# Reading a nanobody's interface with an AlpA family regulator

A tyrosine in one of the target's helices lies where the binder's CDR1 and CDR2 loops converge, offering both an aromatic ring and a backbone to bond with. The target is an AlpA family transcriptional regulator from Gammaproteobacteria, and the binder is a 120-residue nanobody.

Target sequence: MNDPKHSGVLRPPQAAEYLGMTTRHLYNVAERDPTFPRKIVFSARCVGWRREALDAWLKEKERAA

Starting nanobody: DVQLVESGGGLVQAGGSLRLSCAASGFTDSDHNMYWGRQAPGKGREWVSFITSSGRYTAYASSVKGRFTISRDNAKNTLYLQMNNLKPEDTALYYCAKMAFDDVSLIVSWGQGTQVTVSS

Folding the sequences together gives this model.
Amino acid sequence: MNDPKHSGVLRPPQAAEYLGMTTRHLYNVAERDPTFPRKIVFSARCVGWRREALDAWLKEKERAA
Amino acid sequence: DVQLVESGGGLVQAGGSLRLSCAASGFTDSDHNMYWGRQAPGKGREWVSFITSSGRYTAYASSVKGRFTISRDNAKNTLYLQMNNLKPEDTALYYCAKMAFDDVSLIVSWGQGTQVTVSS
């Protein structure tokens, strides 16, 4: 699915793949880590995370590691 | 018993190209997201590029986008960084890393690095 308004937004399965985890693991991280990027809601069925926000979060996790 | 060994560094003239390799052992490369970083003399560590386990997603630092290409060969358990149009500011120790999450903590395993020196 190609939606120009959501370019660079990863839906939950894609965000999980991007971070190297399962979708269940992704939701657990999102609930438990206050530094995790906020989910973006574009509509009732269009939610996800900006790739840039995930990149920034990963960069900070790598720096702290 | 994870090991990452980088190779392919060297001295190259500005405008030139190098291809770095990262050989992985002690784990199956195709199960992990992989990453290249670099550290220039007197500077902090800089994120360079990232590729997902499947290879479907890649990302690049703005300073290298359009010039560097990350790739992986899962059959050889090897990660690559093709560096084109090299500039003196690309001079650094380049290292690869395996990334994995343990719960909310990112666990990173680093290689020792390979030196890239770009002369003007």

All structures and binding effects here come from computation, not measurement. Residues are numbered sequentially along each chain, not by antibody convention. Each step makes one change to the reference, the best binder so far, and only improvements are carried forward.

## CDR3, CDR1 and the target's backbone

Problem 1. Evaluate the effect of Phe101Trp on the binder's affinity for the target.

Solution. Predicted affinity increases, and Trp101 joins the reference. In CDR3, phenylalanine rests against target Met21, Trp57 and Leu58. Tryptophan keeps these partners, reaches target His25 and Lys61, and hydrogen-bonds to the backbone of target Leu19. Binder Val108 also meets target Ala65. The larger ring probably fills the site better, and it brings an NH donor that phenylalanine lacks.

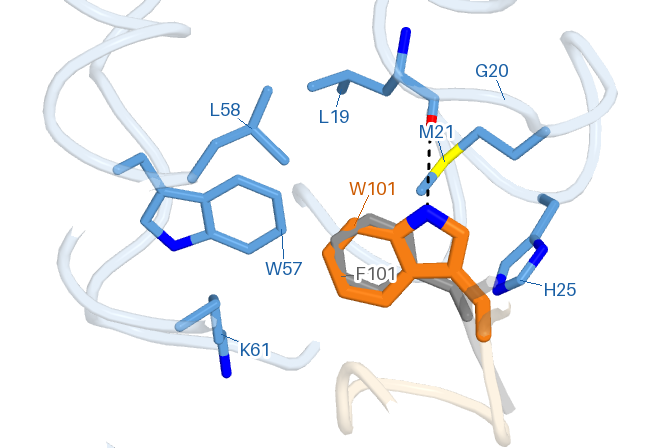
Phe101Trp, with the old side chain gray, the new one orange, and target residues including Leu19, Met21, His25 and Trp57 blue. Each close-up shows one of several predicted models, with close polar atoms joined by dashes; only those that persist from model to model count as bonds in the text.

Problem 2. Is the Asn33Glu variant a poorer binder than the reference?

Solution. Yes, it is predicted to be poorer. Asparagine in CDR1 hydrogen-bonds to the backbone of target Tyr18. Glutamate bonds to the backbone of target Gly20 instead, lying against it and Leu19. A short amide, able to donate a hydrogen bond, may suit this backbone better than a longer acid.

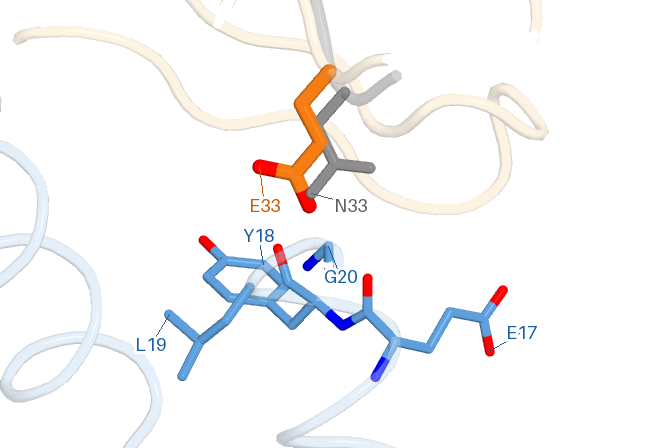
Asn33Glu beside target Glu17, Tyr18, Leu19 and Gly20.

Problem 3. Does Val108Tyr give better affinity than the reference has?

Solution. No, computed affinity is poorer. Valine in CDR3 touches target Ala65, and tyrosine adds contact with target Glu62 and a hydrogen bond to the Leu58 backbone. However, binder Trp101 loses target Leu58 and Lys61, and binder Val104 loses its backbone bond to Lys61. The bulky ring seems to unsettle more valuable neighbors.

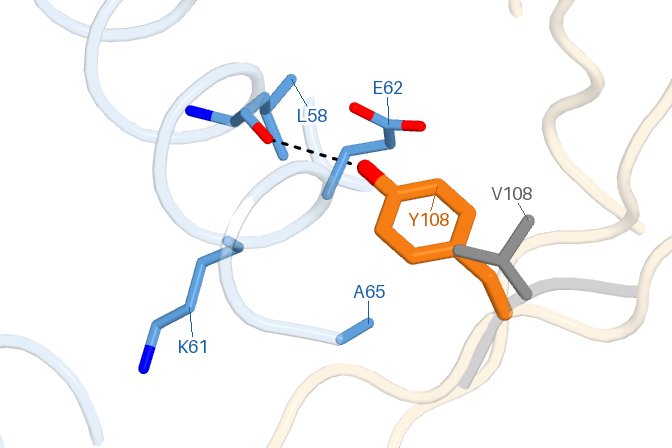
Val108Tyr with target Leu58, Lys61, Glu62 and Ala65.

## The aromatic patch and the charged residues

Problem 4. Would the Tyr57Thr variant bind less well than the reference?

Solution. Yes, far less well in the prediction. This CDR2 tyrosine spreads across target Leu10, Gln14, Glu17 and Tyr18, whereas threonine reaches only Tyr18. The small side chain probably leaves too much of the patch uncovered.

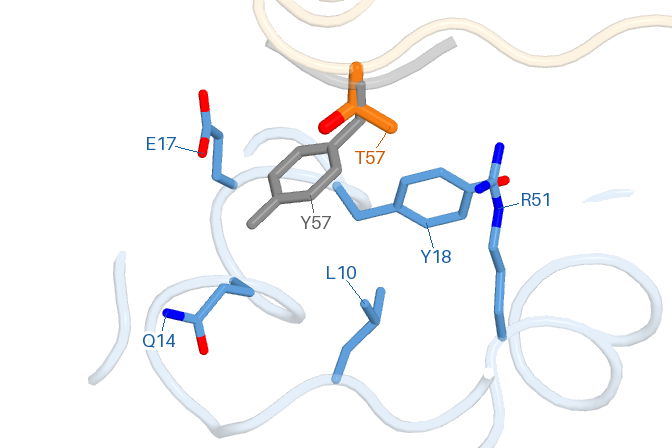
Tyr57Thr with target Leu10, Gln14, Glu17 and Tyr18.

Problem 5. Please help check this one: is the Asp103Gly version a better binder than the reference?

Solution. No, they are predicted to be on par, so aspartate stays. Glycine gives up this CDR3 residue's salt bridge to target Arg32 but retains its backbone hydrogen bond to target His25. The bridge may contribute little, as is common where water competes for the charges.

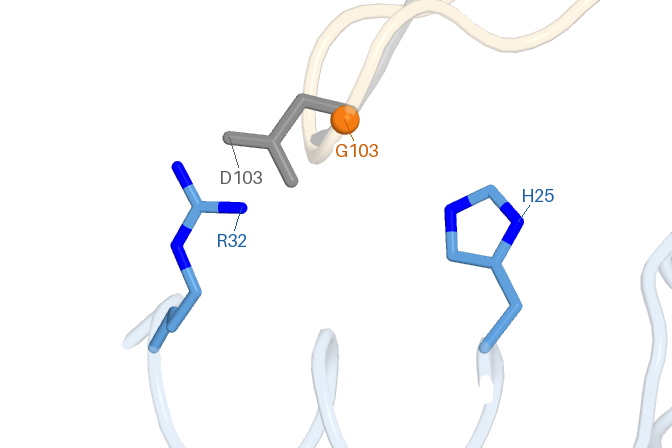
Asp103Gly with target His25 and Arg32.

Problem 6. Will the target be bound less tightly after Arg56Ser?

Solution. Yes, looser binding is expected. Arginine in CDR2 lies against target Glu17 and forms a salt bridge with it. Serine offers only a hydrogen bond, which suggests that this glutamate prefers a positive partner.

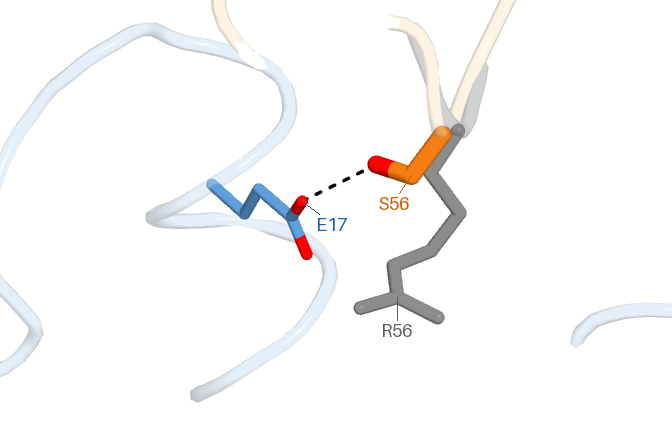
Arg56Ser beside target Glu17.

Problem 7. Evaluate the effect of Ala59Arg on affinity for the target.

Solution. Modelled affinity increases, and Arg59 joins Trp101 in the reference. Alanine in CDR2 only grazes target Tyr18 and Arg51. Arginine forms salt bridges with target Asp55 and Glu62 and lies along target Lys59. Binder Trp47 trades contact with that lysine for Glu62, while binder Asn33 and Thr52 gain hydrogen bonds to target Glu17. A long, positive side chain reaching the acidic pair is the likeliest source of the gain.

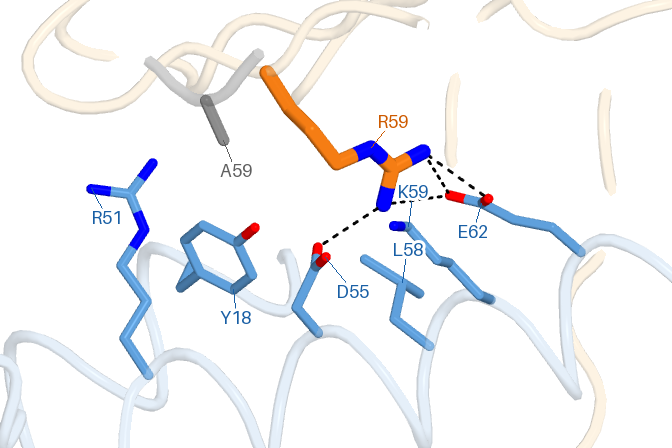
Ala59Arg with target Asp55, Lys59 and Glu62.

## Packing along CDR2 and CDR3

Problem 8. Is the Thr52Arg variant a poorer binder than the reference?

Solution. Yes, it is predicted to be far poorer. Threonine in CDR2 nestles against target Glu17 and Tyr18 and hydrogen-bonds to the glutamate. The variant cannot be placed reliably on the target, so its contacts are unknown. Arginine may simply be too large here, despite its complementary charge.

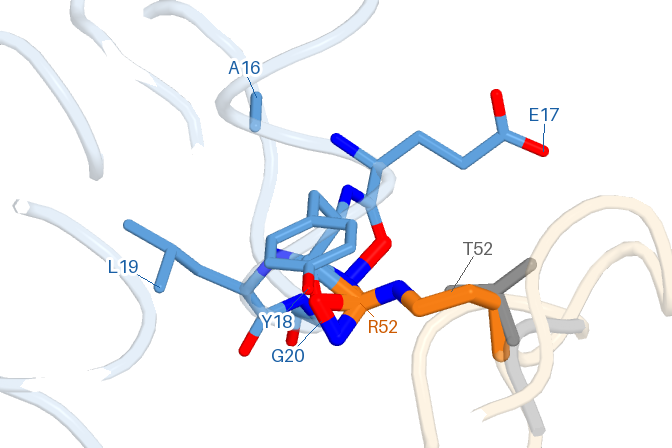
Thr52Arg with the target stretch from Ala16 to Gly20.

Problem 9. Does Val104Pro give better affinity than the reference has?

Solution. No, predicted affinity is far poorer. Valine in CDR3 touches target Val29 and hydrogen-bonds through its backbone to target Lys61. No dependable binding arrangement emerges with proline. Its ring restricts the backbone and removes the amide hydrogen, either of which could disturb the loop.

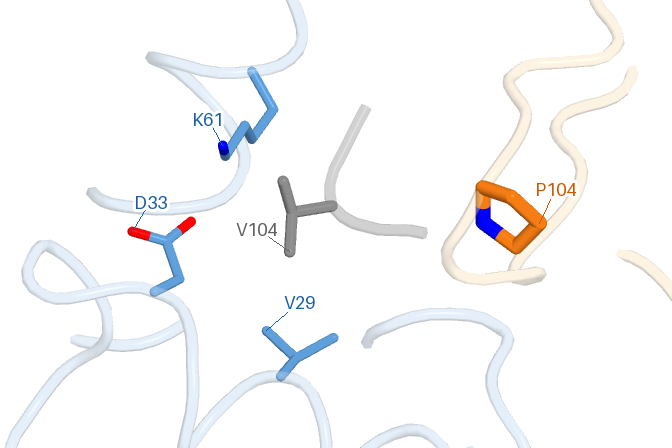
Val104Pro overlaid on the reference pose, with target Val29, Asp33 and Lys61.

Problem 10. Would the Leu106Val variant bind less well than the reference?

Solution. Yes, it is expected to bind much less well. Leucine in CDR3 spans target Lys61, Glu62 and Ala65. Valine no longer reaches Glu62, and binder Asn33 loses its bond to the backbone of target Glu17. Shorter reach may matter, though these modest losses do not fully explain so large a drop.

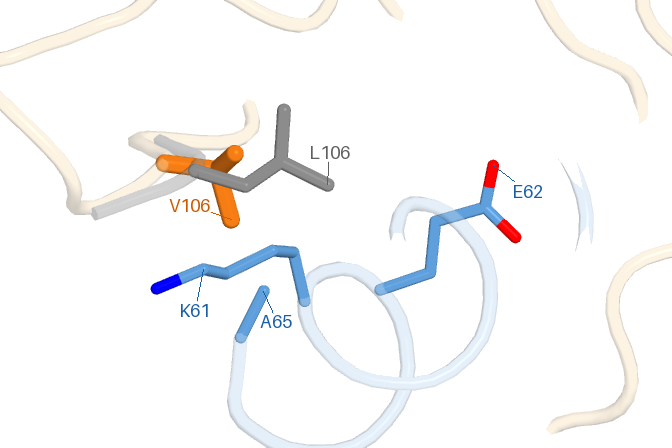
Leu106Val with target Lys61, Glu62 and Ala65.

Problem 11. A second opinion, please: is the Arg59Trp version a better binder than the reference?

Solution. No, it is computed to be far poorer. Tryptophan replaces the salt bridges to target Asp55 and Glu62 with a hydrogen bond to Asp55. Binder Tyr35 also loses hold of target Glu62, and binder Thr52 loses its bond to target Glu17. Neutral bulk apparently cannot stand in for charge.

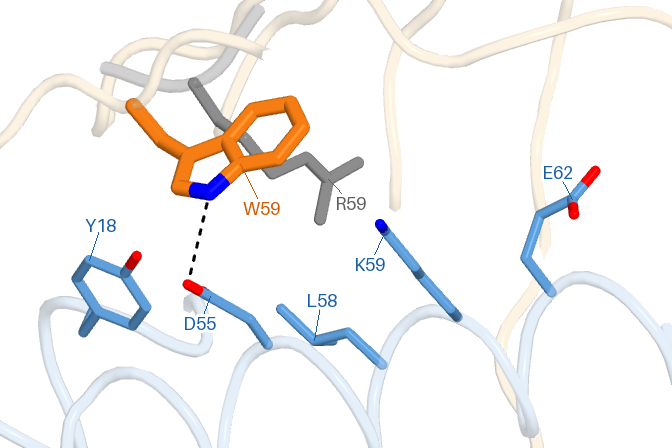
Arg59Trp with target Asp55, Lys59 and Glu62.

Problem 12. Will the target be bound less tightly after Trp101Leu?

Solution. Yes, far less tightly by prediction. Tryptophan sits among target Met21, His25, Trp57, Leu58 and Lys61 and bonds to the Leu19 backbone. The leucine variant yields no trustworthy model of the complex. Hydrophobicity without a broad, flat ring seems insufficient here.

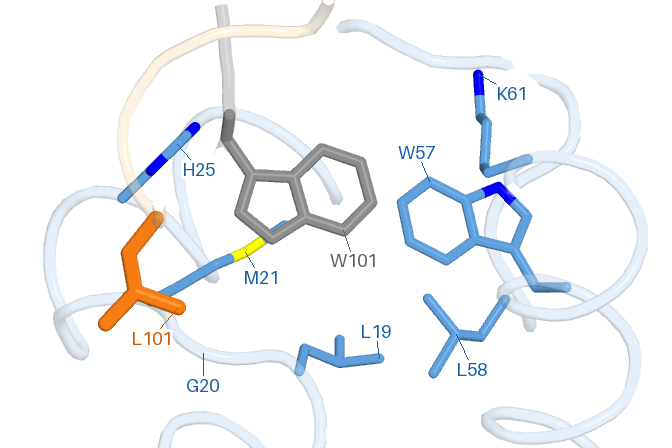
Trp101Leu overlaid on the reference pose, with target Met21, His25, Trp57 and Leu58.

## CDR2 beside target Arg51 and Glu17

Problem 13. Evaluate the effect of Thr58Glu on affinity for the target.

Solution. There is no discernible effect on predicted affinity, so threonine stays. Either residue at this CDR2 position hydrogen-bonds to target Arg51 through its own backbone, which probably explains why the swap matters so little.

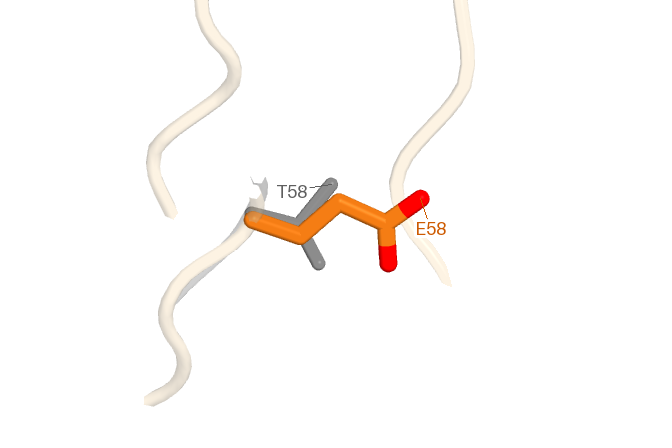
Thr58Glu, with no target residue near enough to be drawn.

Problem 14. Is the Arg56Tyr variant a poorer binder than the reference?

Solution. Yes, it is modelled as poorer. The salt bridge to target Glu17 disappears, and tyrosine scarcely reaches that residue. Small serine and large tyrosine both fall short here, pointing to charge more than size.

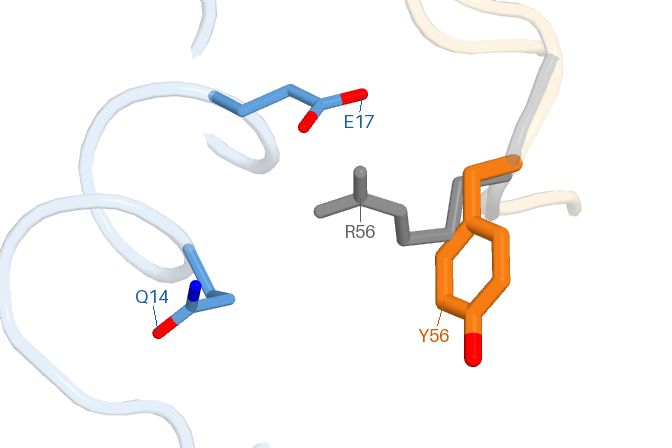
Arg56Tyr with target Gln14 and Glu17.

Problem 15. Does Tyr57Asn give better affinity than the reference has?

Solution. No, computed affinity is far poorer. Asparagine keeps contact with target Tyr18 but gives up target Leu10 and Glu17. Among other losses, binder Thr58 no longer bonds to target Arg51. As with threonine, a small polar side chain seems unable to replace the ring's surface.

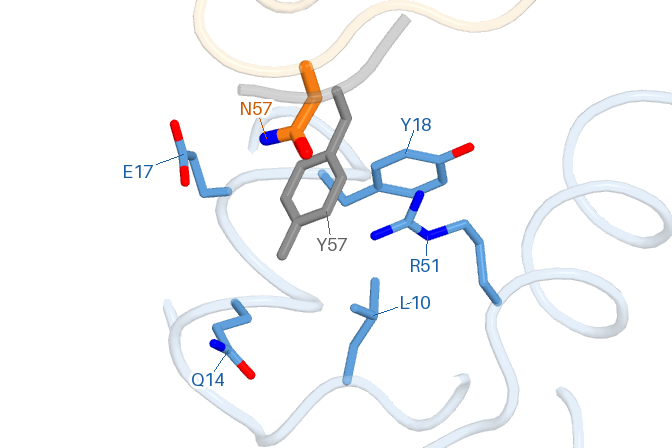
Tyr57Asn with target Leu10, Glu17, Tyr18 and Arg51.

## Around target Leu58 and its helix

Problem 16. Would the Trp101Glu variant bind less well than the reference?

Solution. Yes, it is predicted to bind far less well. The ring that lies against target Met21, Trp57 and Leu58 is gone, and the variant's position is too uncertain to assign contacts. Burying a negative charge among these nonpolar residues is likely to be costly.

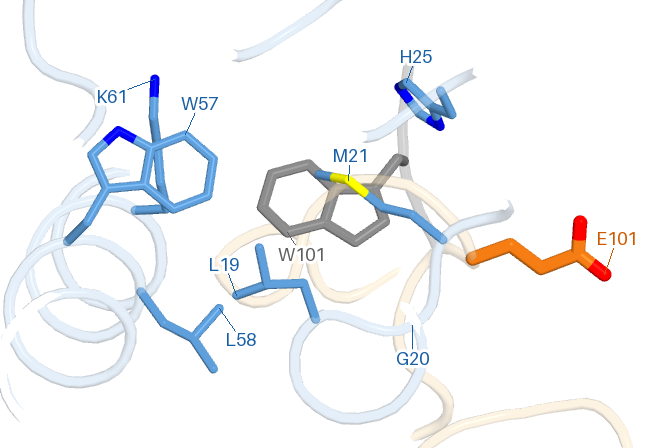
Trp101Glu overlaid on the reference pose, with target Met21, Trp57 and Leu58.

Problem 17. Could you check whether the Arg59Ile version is a better binder than the reference?

Solution. It is a far poorer one in the prediction. Isoleucine touches target Tyr18 and Asp55 but cannot make arginine's salt bridges to Asp55 and Glu62. Binder Asn33 and Thr52 also lose their bonds to target Glu17. Alongside alanine and tryptophan, this result suggests that the position needs positive charge.

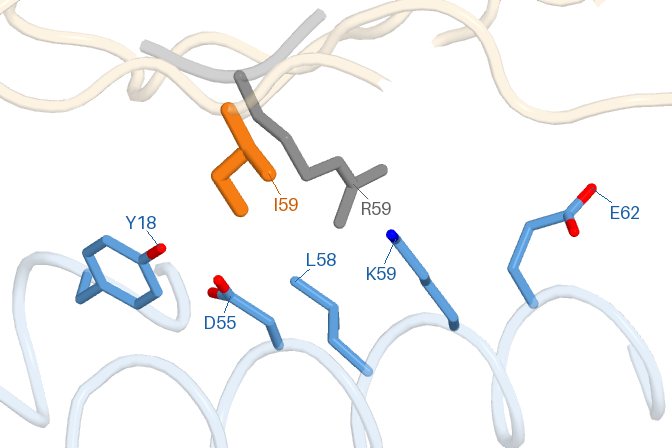
Arg59Ile with target Tyr18, Asp55 and Glu62.

Problem 18. Will the target be bound less tightly after Phe50Tyr?

Solution. No, tighter binding is predicted, and Tyr50 enters the reference. Phenylalanine in CDR2 contacts target Tyr18 and Leu58. Tyrosine still rests on Leu58 but engages Tyr18 through a hydrogen bond to its backbone. Binder Tyr57 also reaches target Gln14, and binder Met99 reaches target Leu19. The hydroxyl plausibly adds a polar anchor while the ring continues to pack.

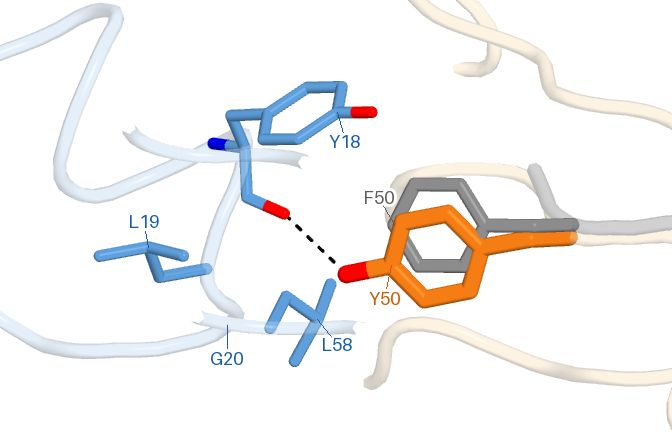
Phe50Tyr with target Tyr18, Leu19, Gly20 and Leu58.

Problem 19. Evaluate the effect of Leu106His on affinity for the target.

Solution. Predicted affinity decreases, so leucine stays. Histidine retains contact with target Lys61 and Glu62 but misses Ala65, and binder Met99 parts from target Leu19. Like valine, it covers only part of leucine's footprint, suggesting that leucine's shape best matches this end of the helix.

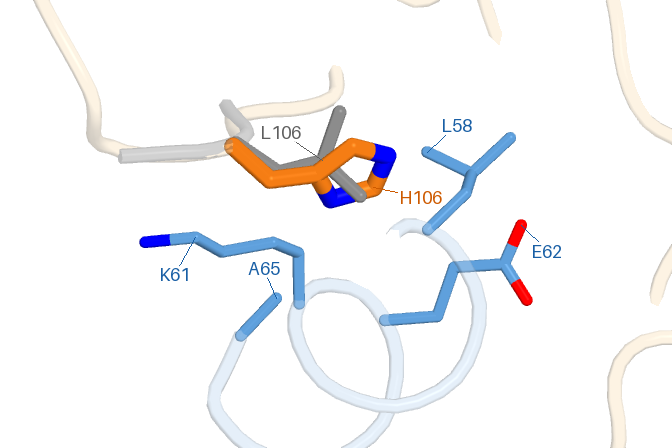
Leu106His with target Lys61, Glu62 and Ala65.

## The whole interface

The best design of the series is Phe50Tyr/Ala59Arg/Phe101Trp. It is predicted to bind far better than the start, and its interface is modelled with confidence.

Final sequence: DVQLVESGGGLVQAGGSLRLSCAASGFTDSDHNMYWGRQAPGKGREWVSYITSSGRYTRYASSVKGRFTISRDNAKNTLYLQMNNLKPEDTALYYCAKMAWDDVSLIVSWGQGTQVTVSS

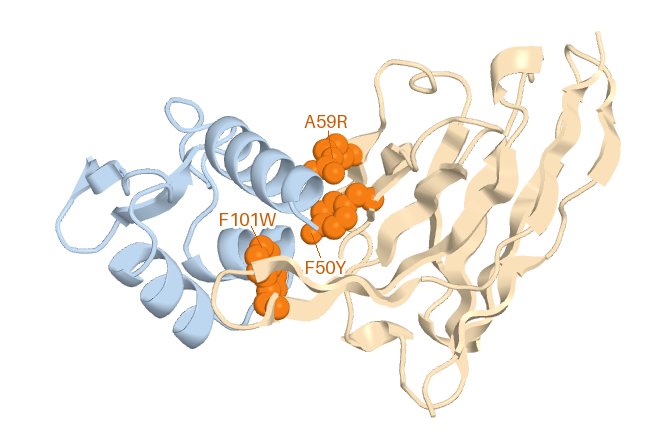
The final complex, with the target pale blue, the binder pale orange, and the Phe50Tyr/Ala59Arg/Phe101Trp side chains as orange spheres.

The predictions favor aromatic anchors on the binder: Trp101 against target Met21, Trp57 and Leu58, Tyr57 across the patch around target Tyr18, and Tyr50 bonded to that tyrosine's backbone. They also favor positive partners for the target's acids, with binder Arg56 at Glu17 and binder Arg59 at Asp55 and Glu62. Around these, they prefer a short amide at binder position 33, a compact threonine at 52, valine at 104 and leucine at 106.

Binder positions 58 and 103, which bond through their backbones, tolerate the changes tried. The predictions argue against removing the binder's rings at 57 or 101, neutralizing 56 or 59, adding bulk at 52 or 108, and placing proline at 104.